Asp121 of the target sits in the middle of three consecutive acids, Asp120, Asp121 and Asp122, on a loop that gives this site a concentrated negative charge. The target is a DUF4390 domain-containing protein from Ignavibacteria. Next to the acidic loop lie strand residues, among them Arg82, Val83 and Leu85, and a second loop carrying Phe89 and Gly90. Everything here, structures and binding effects alike, is computed; nothing has been measured.

Target: MDKNMLAVSIFPVEVNGSIKDPLESARELDIITDKSFYDLVDEFKIKLSVKNNLLRDVKIINDNCRMPVFILEKKIDEYWERVYLSDNFGIPVRSISQTEVVSGGSYDFEINIYSSEILDDDINGYYRLRFNLIDKESSKRLPEKYLYSNVFNIGGGL

The binder is a nanobody, numbered sequentially along the chain shown.

Starting binder: QVQLVESGGGLVQAGASLRLSCAASGSISEVLILSIGWYRQAPGKQRELVAAIRPKKRTPNYADSVKGRFTISRDRAKNMVYLQMNSLKPEDTAVYYCNFQILRGSTTENSWGQGTQVTVSS

Computed backbone of the complex, before any changes:
């Protein structure tokens, strides 16, 4: 667990200087997990925050239960391998719901992942989540770099 | 909706090598790949697994009769799957088929190519 801790560190930057950085932060969108490390359990509960610092409104594509659709990817050597699809991902549904995240806003939610459904017999490793996000005005998918969460680790304990 | 096209078969002498290729195309962007494999069917015999990559497992799986001689590999960028066949024997003579097993939503789909003939003469 010790080797890659730097890669999963999240910086809480606003400590004493409560300053709104109006320009640099407003040009980014971040999808951030509540932890950088999760213990191996039967059901993972991962809290996420989508922070929209872009100068435009975005939408998160949901399933028919108003939960964001996602893909879980595992780092295998130099590649990211798809190992889990959220319920209803990629199947036709009667309607698609969307969650708006206005410019400067944020949206918090929680996903559940069952370890028995992860397509890898060895669950330990480094993971990221991919979501489906669009620009509200154009309805075009956002650039690939904005669709991923931070990298996080799932450890085997012991 | 996944289309597979095999190539690289032919007639060779015992002891020779061949490399089979499988090009995958179609709707593969929103699925989980459960298995990628090569199967073969000799005249009058049942189709049998030769080699498989299963992402859930760490190492490829090989039929005992081909271990050490055949190698399955994958080029993710080109959506290609290969079977390197070394030290070919007459008993390797068969039609070789590429197979993808995918999960789309809750449905498992099997896609097969039309096959490529490998003939090994003594």
């Amino acid at each position: 667990m010790d080797k890659n801790m730097l890669a999963v560190s999240i910086f809480p930057v606003e400590v004493n200087g409560s300053i709104k950085d109006p320009l640099e932060s407003a040009r980014e969108l971040d999808i951030i997990t509540d932890k950088s490390f999760y213990d191996l359990v039967d059901e993972f509960k991962i809290k996420l925050s989508v922070k929209n610092n872009l100068l435009r409104d975005v939408k998160i594509i949901n399933d028919n239960c108003r939960m964001p659709v996602f893909i879980l990817e595992k780092k295998i050597d130099e590649y990211w391998e798809r190992v889990y699809l959220s319920d209803n991902f990629g199947i036709p549904v009667r309607s698609i719901s969307q969650t708006e995240v206005v410019s400067g806003g944020s949206y918090d939610f929680e996903i559940n992942i069952y370890s028995s459904e992860i397509l890898d017999d060895d669950i330990n490793g480094y993971y990221r989540l991919r979501f489906n996000l669009i620009d509200k005005e154009s309805s075009k998918r956002l650039p690939e770099k904005y669709l991923y969460s931070n990298v996080f680790n799932i450890g085997g304990g012991l | 909706q996944v289309q597979l096209v095999e190539s690289g078969g032919g007639l060779v002498q015992a002891g020779a090598s061949l490399r089979l290729s499988c090009a995958a195309s179609g709707s593969i962007s929103e699925v989980l790949i459960l298995s990628i494999g090569w199967y073969r069917q000799a005249p009058g015999k049942q189709r049998e697994l030769v080699a498989a990559i299963r992402p859930k497992k760490r190492t490829p799986n090989y039929a005992d009769s081909v271990k050490g001689r055949f190698t399955i590999s994958r080029d993710r960028a080109k959506n290609m799957v290969y079977l390197q066949m070394n030290s070919l024997k007459p008993e390797d003579t068969a039609v070789y088929y590429c197979n993808f097993q995918i999960l789309r939503g809750s449905t498992t789909e099997n896609s097969w190519g039309q096959g490529t003939q490998v003939t090994v003469s003594s």

In the starting model, binder CDR2 brings Lys56, Lys57 and Arg58 to the acidic loop. In CDR1, the backbones of Ile28, Ser29 and Val31 hydrogen-bond to target Arg82, Glu30 lies against Phe89, and Leu32 covers Arg82, Val83, Leu85 and Leu119. Framework Arg74 and Arg76 form salt bridges with target Glu81. This design is the first parent.

## Trial 1: S29L + P55F + K56D

The mutant combines S29L in CDR1 with P55F and K56D in CDR2. Its predicted affinity falls sharply, so the parent stays. In the parent, the Ser29 backbone hydrogen-bonds to target Arg82, Pro55 makes only slight contact with Glu81 and Leu119, and Lys56 forms a salt bridge with Asp121. The mutant's placement is too uncertain to read new contacts. K56D puts a negative charge where a positive one faced acids, a likely source of repulsion, but the three mutations are not separated.

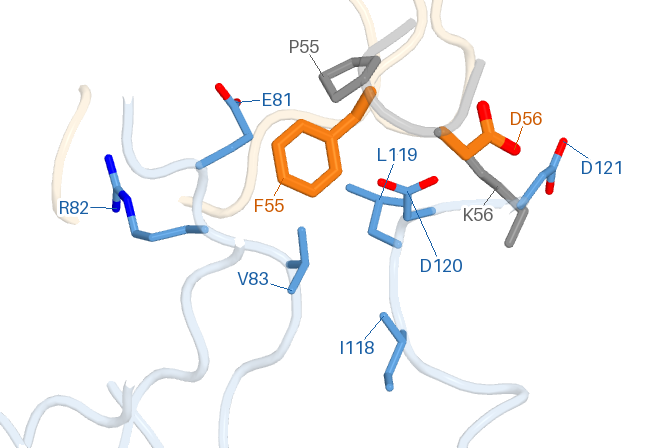
Binder mutations K56D and P55F laid onto the earlier design's pose, with the old side chains gray, the new ones orange, and target residues including Glu81, Leu119 and Asp121 blue. These views use one predicted model apiece and draw its polar contacts as dashes; the description keeps to bonds found in a majority of the models.

## Trial 2: S29E + P55L

Two of the same positions change again, to S29E and P55L. Predicted affinity rises, and this mutant becomes the parent. Glu29 keeps the backbone hydrogen bond to target Arg82 and adds a salt bridge with Arg141. Leu55 now rests against Leu119, where Pro55 had little contact. Nearby, the side chains of Lys56 and Arg58 gain hydrogen bonds to the backbones of Ile118 and Leu119, respectively. Opposite charge at 29 and added greasy surface at 55 both plausibly help; the pair cannot be split.

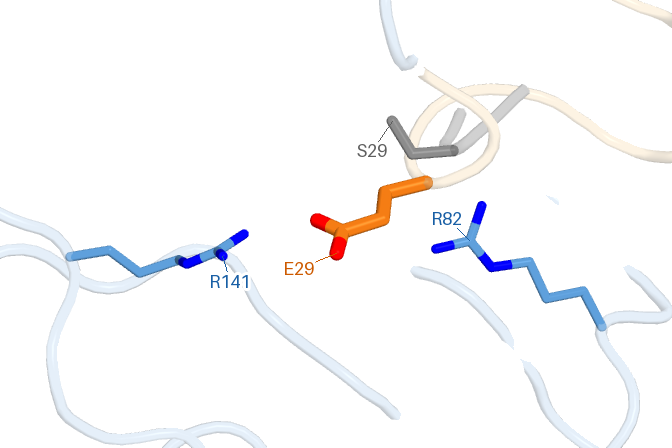
Binder mutation S29E, shown with target residues Arg82 and Arg141.

## Trial 3: L55F + S106A

L55F enlarges the new CDR2 side chain, and S106A trims one in CDR3. Predicted affinity is essentially unchanged, and the parent stays. Phe55 covers target Leu119 much as Leu55 does. Ser106 has only a slight contact with Ile91, and Ala106 has no lasting one. Since both side chains at 55 are hydrophobic, similar packing on Leu119 may explain the level result.

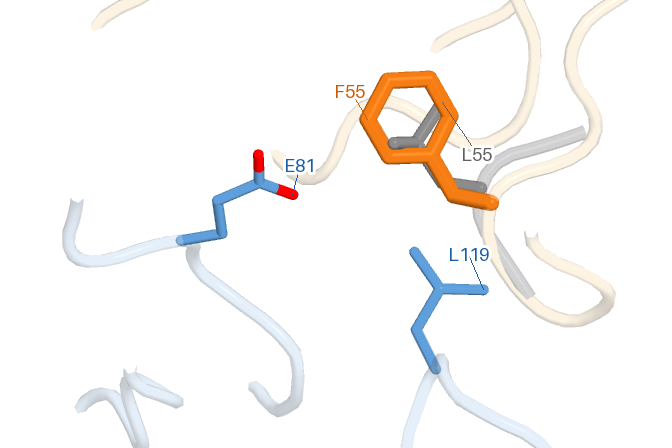
Binder mutation L55F, shown beside target residues Glu81 and Leu119.

## Trial 4: L34I + K57H + L103P

This mutant carries L34I in CDR1, K57H in CDR2 and L103P in CDR3. Its predicted affinity falls; the parent is retained. Ile34 still packs against target Leu119. His57 keeps a hydrogen bond to Asp121 but not the salt bridge that Lys57 makes, and Pro103 loses a slight touch on Leu85. Leu55 also loses its packing on Leu119, and Arg58 its packing on Asp120. Weaker charge pairing at 57 is one plausible contributor among three mutations.

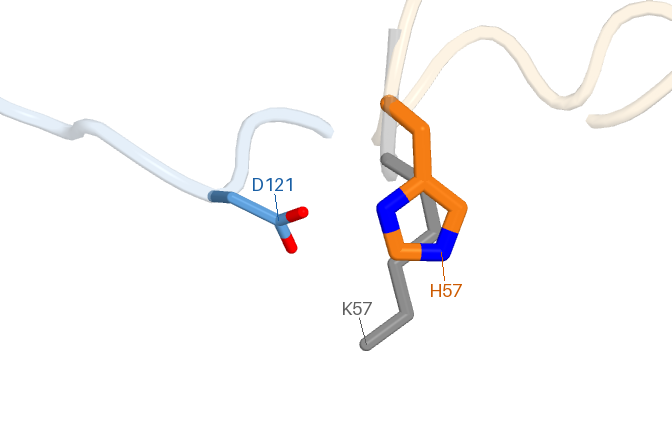
Binder mutation K57H, shown facing target residue Asp121.

## Trial 5: E30Y

A single mutation, E30Y, changes the CDR1 residue lying over target Phe89. Predicted affinity rises, and the mutant becomes the new parent. Glu30 already packs on Phe89; Tyr30 does so too and extends the contact to Gly90. With nothing else altered, the gain belongs to this mutation. An aromatic ring probably suits Phe89 better than a charged carboxylate does.

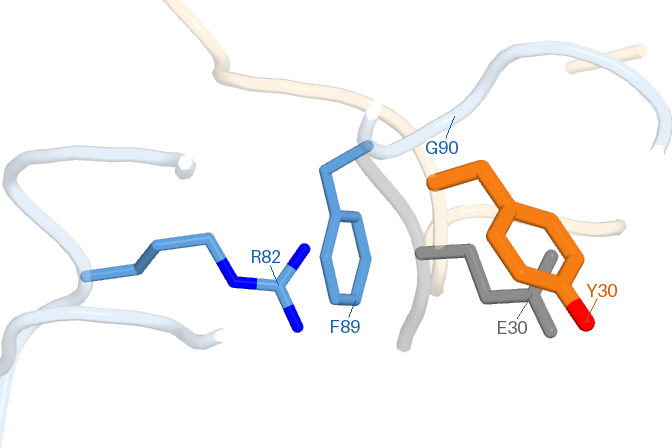
Binder mutation E30Y, shown with target residues Arg82, Phe89 and Gly90.

## Trial 6: Y30D + V31Y + R54S

Y30D replaces the new tyrosine, alongside its neighbor V31Y and the CDR2 mutation R54S. Predicted affinity falls, leaving the parent in place. Asp30 makes only faint contact with target Arg82, Leu85 and Phe89, whereas Tyr30 packs on Phe89 and Gly90. Tyr31 keeps the backbone hydrogen bond that Val31 makes to Arg82, and residue 54 has no lasting contact before or after. The lost aromatic surface at 30 is the likeliest reason, though the mutations came together.

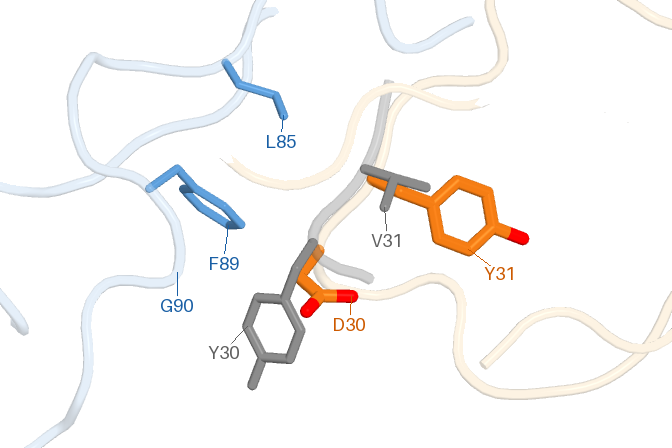
Binder mutations Y30D and V31Y, shown near target residues Leu85, Phe89 and Gly90.

## Trial 7: V31N + L32F + L55I

V31N and L32F alter adjacent CDR1 residues, while L55I changes CDR2. The result is a large drop in predicted affinity, and the parent does not change. Parent Leu32 sits among target Arg82, Val83, Leu85 and Leu119, Val31 hydrogen-bonds through its backbone to Arg82, and Leu55 covers Leu119. The mutant has no reliable placement, so its contacts cannot be compared. Phe32 is bulkier than leucine and may fit this crowded spot poorly, but the trial does not isolate it.

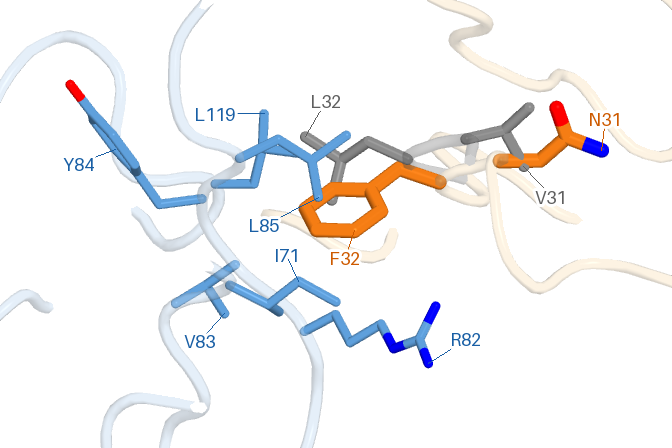
Binder mutations L32F and V31N, shown with target residues including Arg82, Val83, Leu85 and Leu119.

## Trial 8: Y30D + I36M + Q101V

Y30D returns, now with I36M in CDR1 and Q101V in CDR3. Again predicted affinity falls, and the parent is kept. Asp30 still packs on target Phe89 but loses Gly90. Residues 36 and 101 have no lasting target contact in either design. The visible change is therefore at 30, where a small charged side chain offers less to an aromatic neighbor; effects from the other two remain possible.

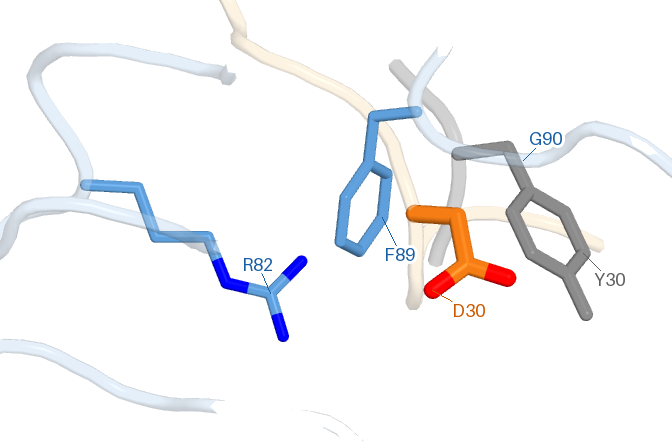
Binder mutation Y30D, shown with target residues Arg82, Phe89 and Gly90.

## Trial 9: G26K + V31Y + P60T

G26K and V31Y fall in CDR1, P60T in CDR2. Together they raise predicted affinity, and the mutant becomes the parent. Tyr31 retains the backbone hydrogen bond to target Arg82, while residues 26 and 60 have no lasting contact before or after. Elsewhere, Leu32 adds Tyr84 to its packing and Leu55 shifts from Leu119 to Glu81, yet Glu29 loses both its hydrogen bond to Arg82 and its salt bridge with Arg141. These mixed changes do not clearly explain the gain, and no one mutation can claim it.

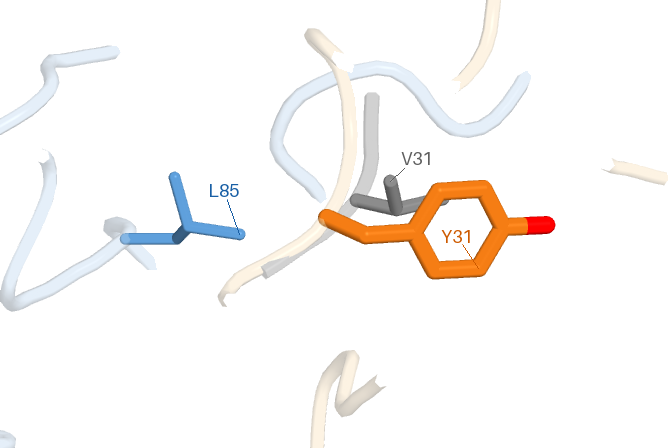
Binder mutation V31Y, shown beside target residue Leu85.

## Trial 10: Y30D + Y31V

Both neighboring CDR1 tyrosines change, through Y30D and Y31V. Predicted affinity falls, and the parent remains. Asp30 gives up the packing on target Phe89 and Gly90 for slight touches on Leu85 and Phe89. Val31 preserves the backbone hydrogen bond to Arg82, and Glu29 regains its own. Less aromatic surface near Phe89 fits the drop, but the two positions are not tested apart.

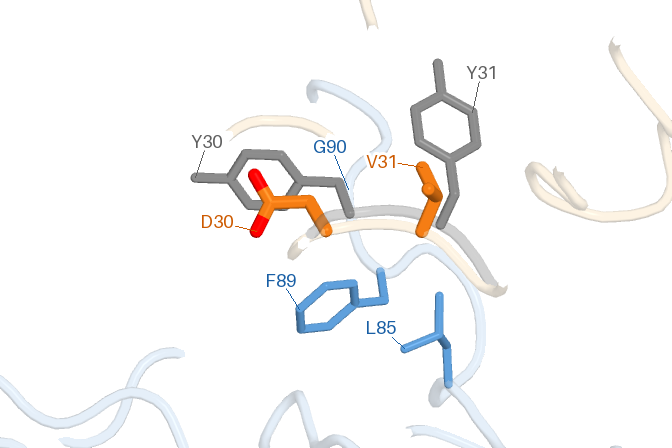
Binder mutations Y30D and Y31V, shown with target residues Leu85, Phe89 and Gly90.

## Trial 11: I28Y + L34V + R104W

This mutant joins I28Y and L34V in CDR1 to R104W in CDR3. Predicted affinity falls steeply; the parent holds. Trp104 now packs on target Gly90, and Val34 still covers Leu119. Glu29 even gains salt bridges with Arg130 and Arg141 and a backbone hydrogen bond to Arg82. Against that, residues 28 and 31 lose their backbone hydrogen bonds to Arg82, and Tyr30 loses Gly90. The added bulk at 28 and 104 may disturb CDR1, though the contacts cannot assign the blame.

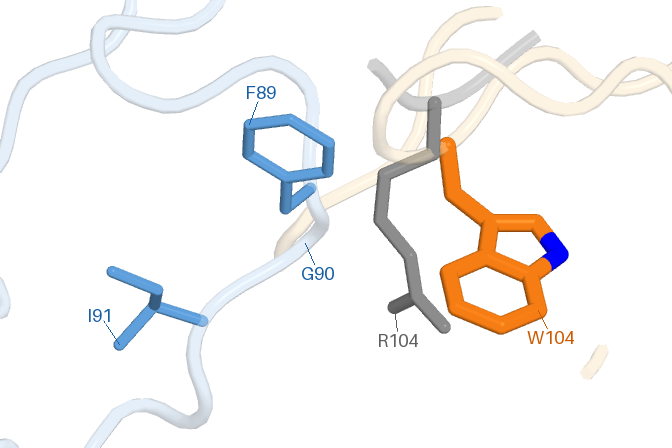
Binder mutation R104W, shown with target residues Phe89, Gly90 and Ile91.

## Trial 12: Y30G + L103T

Y30G removes the CDR1 side chain, and L103T makes a CDR3 residue more polar. Predicted affinity falls, and the parent carries on. Gly30 only grazes target Leu85 and Phe89, in place of Tyr30's packing on Phe89 and Gly90. Residue 103 has a slight contact with Leu85 in both designs. The loss of the aromatic side chain at 30 is the plainer explanation, without excluding a part for L103T.

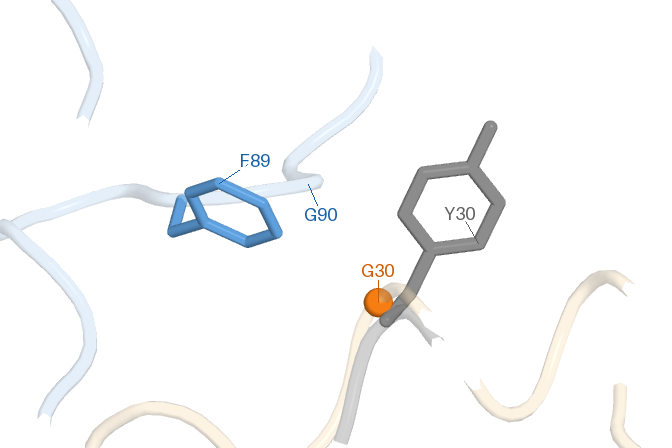
Binder mutation Y30G, shown with target residues Phe89 and Gly90.

## Trial 13: I33L + L55G

I33L is a conservative CDR1 change; L55G strips the side chain from a CDR2 position. Predicted affinity falls, so the parent stays. Residue 33 lightly touches target Arg82 and Leu119 either way, but Gly55 loses the packing on Glu81. Lys56 gives up its salt bridge with Asp121, although it now packs there, and Arg58 gains a side-chain hydrogen bond to the backbone of Leu119. Missing side-chain surface at 55 is a reasonable cause, not an isolated one.

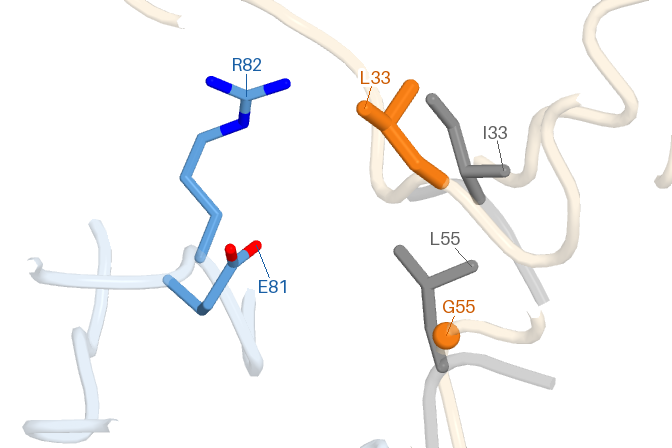
Binder mutations I33L and L55G, shown with target residues Glu81 and Arg82.

## Trial 14: Y30F + L55E + R104M

Y30F keeps a ring at 30, L55E places an acid in CDR2, and R104M removes a CDR3 charge. Predicted affinity drops heavily, and the parent is unchanged. Phe30 still packs on target Phe89 but not Gly90. Glu55 lies close to Glu81, and Met104 lacks Arg104's slight contacts with Phe89, Gly90 and Ile91. Repulsion between the two glutamates is a likely contributor; how much Y30F matters is unknown.

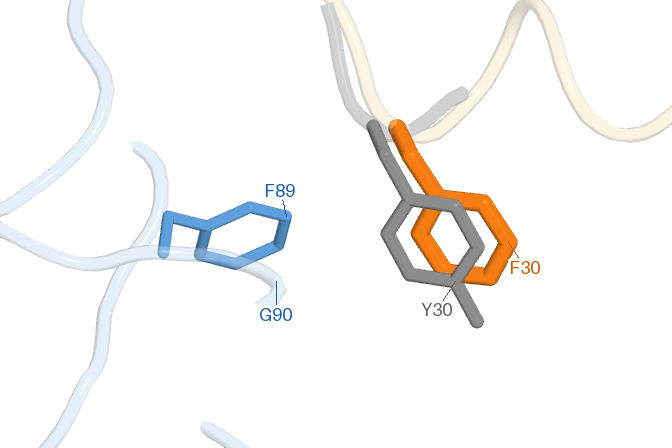
Binder mutation Y30F, shown with target residues Phe89 and Gly90.

## Trial 15: L32W + R58Y

L32W enlarges the central CDR1 side chain, and R58Y removes a CDR2 positive charge. Predicted affinity plunges, with the parent retained. In the parent, Leu32 packs on target Arg82, Val83, Tyr84, Leu85 and Leu119, while Arg58 forms salt bridges with Asp120 and Asp122. The mutant has no dependable placement to compare. Excess size at 32 and lost charge at 58 are both plausible causes, and this pair cannot rank them.

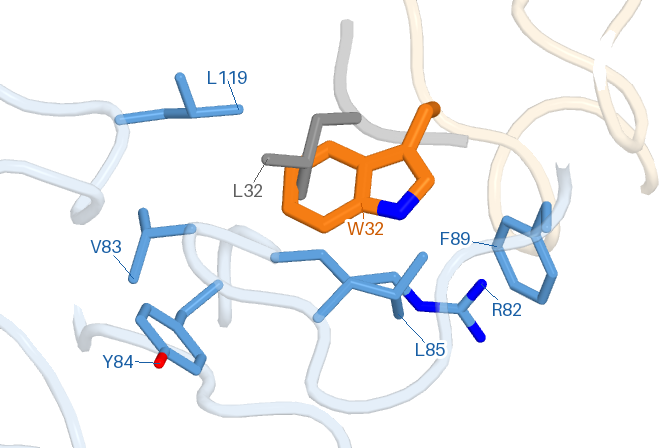
Binder mutation L32W, shown with target residues including Arg82, Val83, Leu85 and Leu119.

## Trial 16: R58T

R58T changes the CDR2 arginine alone. Predicted affinity falls dramatically, and the parent stands. Arg58 bridges to target Asp120 and Asp122 and packs on Ile76, despite lying near the like-charged Lys74. Thr58 has no lasting contact, and Lys56 loses its backbone hydrogen bond with Asp121 while packing on that residue instead. Here the drop can be assigned to position 58, most simply because threonine has neither arginine's charge nor its length.

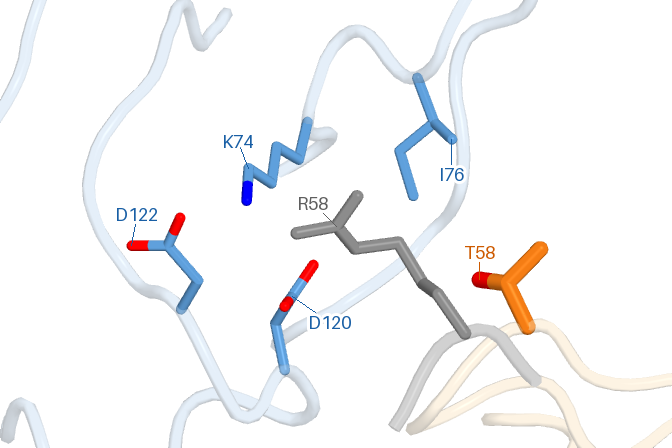
Binder mutation R58T, shown with target residues Lys74, Ile76, Asp120 and Asp122.

## Trial 17: Y31F + R58P

Y31F removes a hydroxyl in CDR1, and R58P replaces the CDR2 arginine with proline. Predicted affinity falls far, and the parent is kept. The mutant's position on the target is unresolved, so what becomes of Tyr31's backbone hydrogen bond to Arg82 cannot be said. Proline, like threonine, cannot supply the positive charge that Arg58 offers Asp120 and Asp122. That loss probably weighs heavily, while the effect of Y31F stays open.

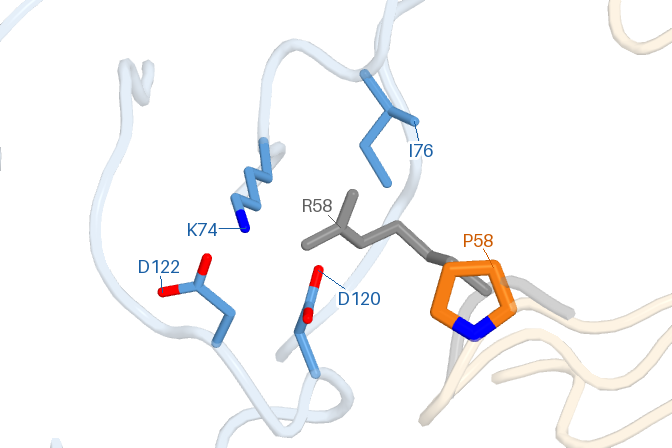
Binder mutation R58P, shown with target residues Lys74, Ile76, Asp120 and Asp122.

## The best design

The parent from Trial 9 is the best overall, with predicted affinity far above the starting design's. It carries G26K + S29E + E30Y + V31Y + P55L + P60T.

Final binder: QVQLVESGGGLVQAGASLRLSCAASKSIEYYLILSIGWYRQAPGKQRELVAAIRLKKRTTNYADSVKGRFTISRDRAKNMVYLQMNSLKPEDTAVYYCNFQILRGSTTENSWGQGTQVTVSS

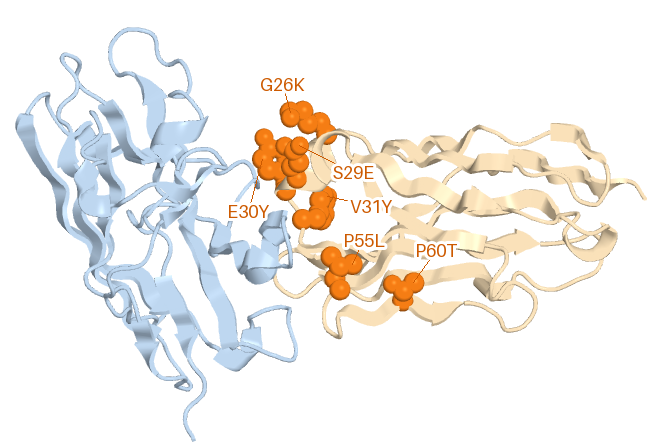
The whole final complex, with the target pale blue, the binder pale orange, and the side chains that differ from the start shown as orange spheres.

## What this target wants from a binder

The predictions favor a positively charged CDR2 against the target's acidic loop. Arg58 has the clearest support: threonine alone costs a great deal, and tyrosine and proline also accompany large drops. Lys56 and Lys57 fit the same pattern, though their replacements were tested only in company. Acids are best avoided here.

At binder position 30, the predictions favor tyrosine over the original glutamate, beside target Phe89 and Gly90. Aspartate and glycine appear only in mutants that fall, always with other mutations; phenylalanine remains unresolved.

Leucine at 32 suits the surface around Arg82, Val83 and Leu85, while the bulkier phenylalanine and tryptophan both coincide with large drops. At 55, leucine is a sound choice and phenylalanine looks comparable; glycine and glutamate look unfavorable, the latter facing Glu81. The backbone hydrogen bonds from CDR1 to Arg82 seem worth preserving, but they do not guarantee a gain. Tyr31 belongs to the best design, yet its own contribution is unproven, as are those of Lys26, Glu29 and Thr60.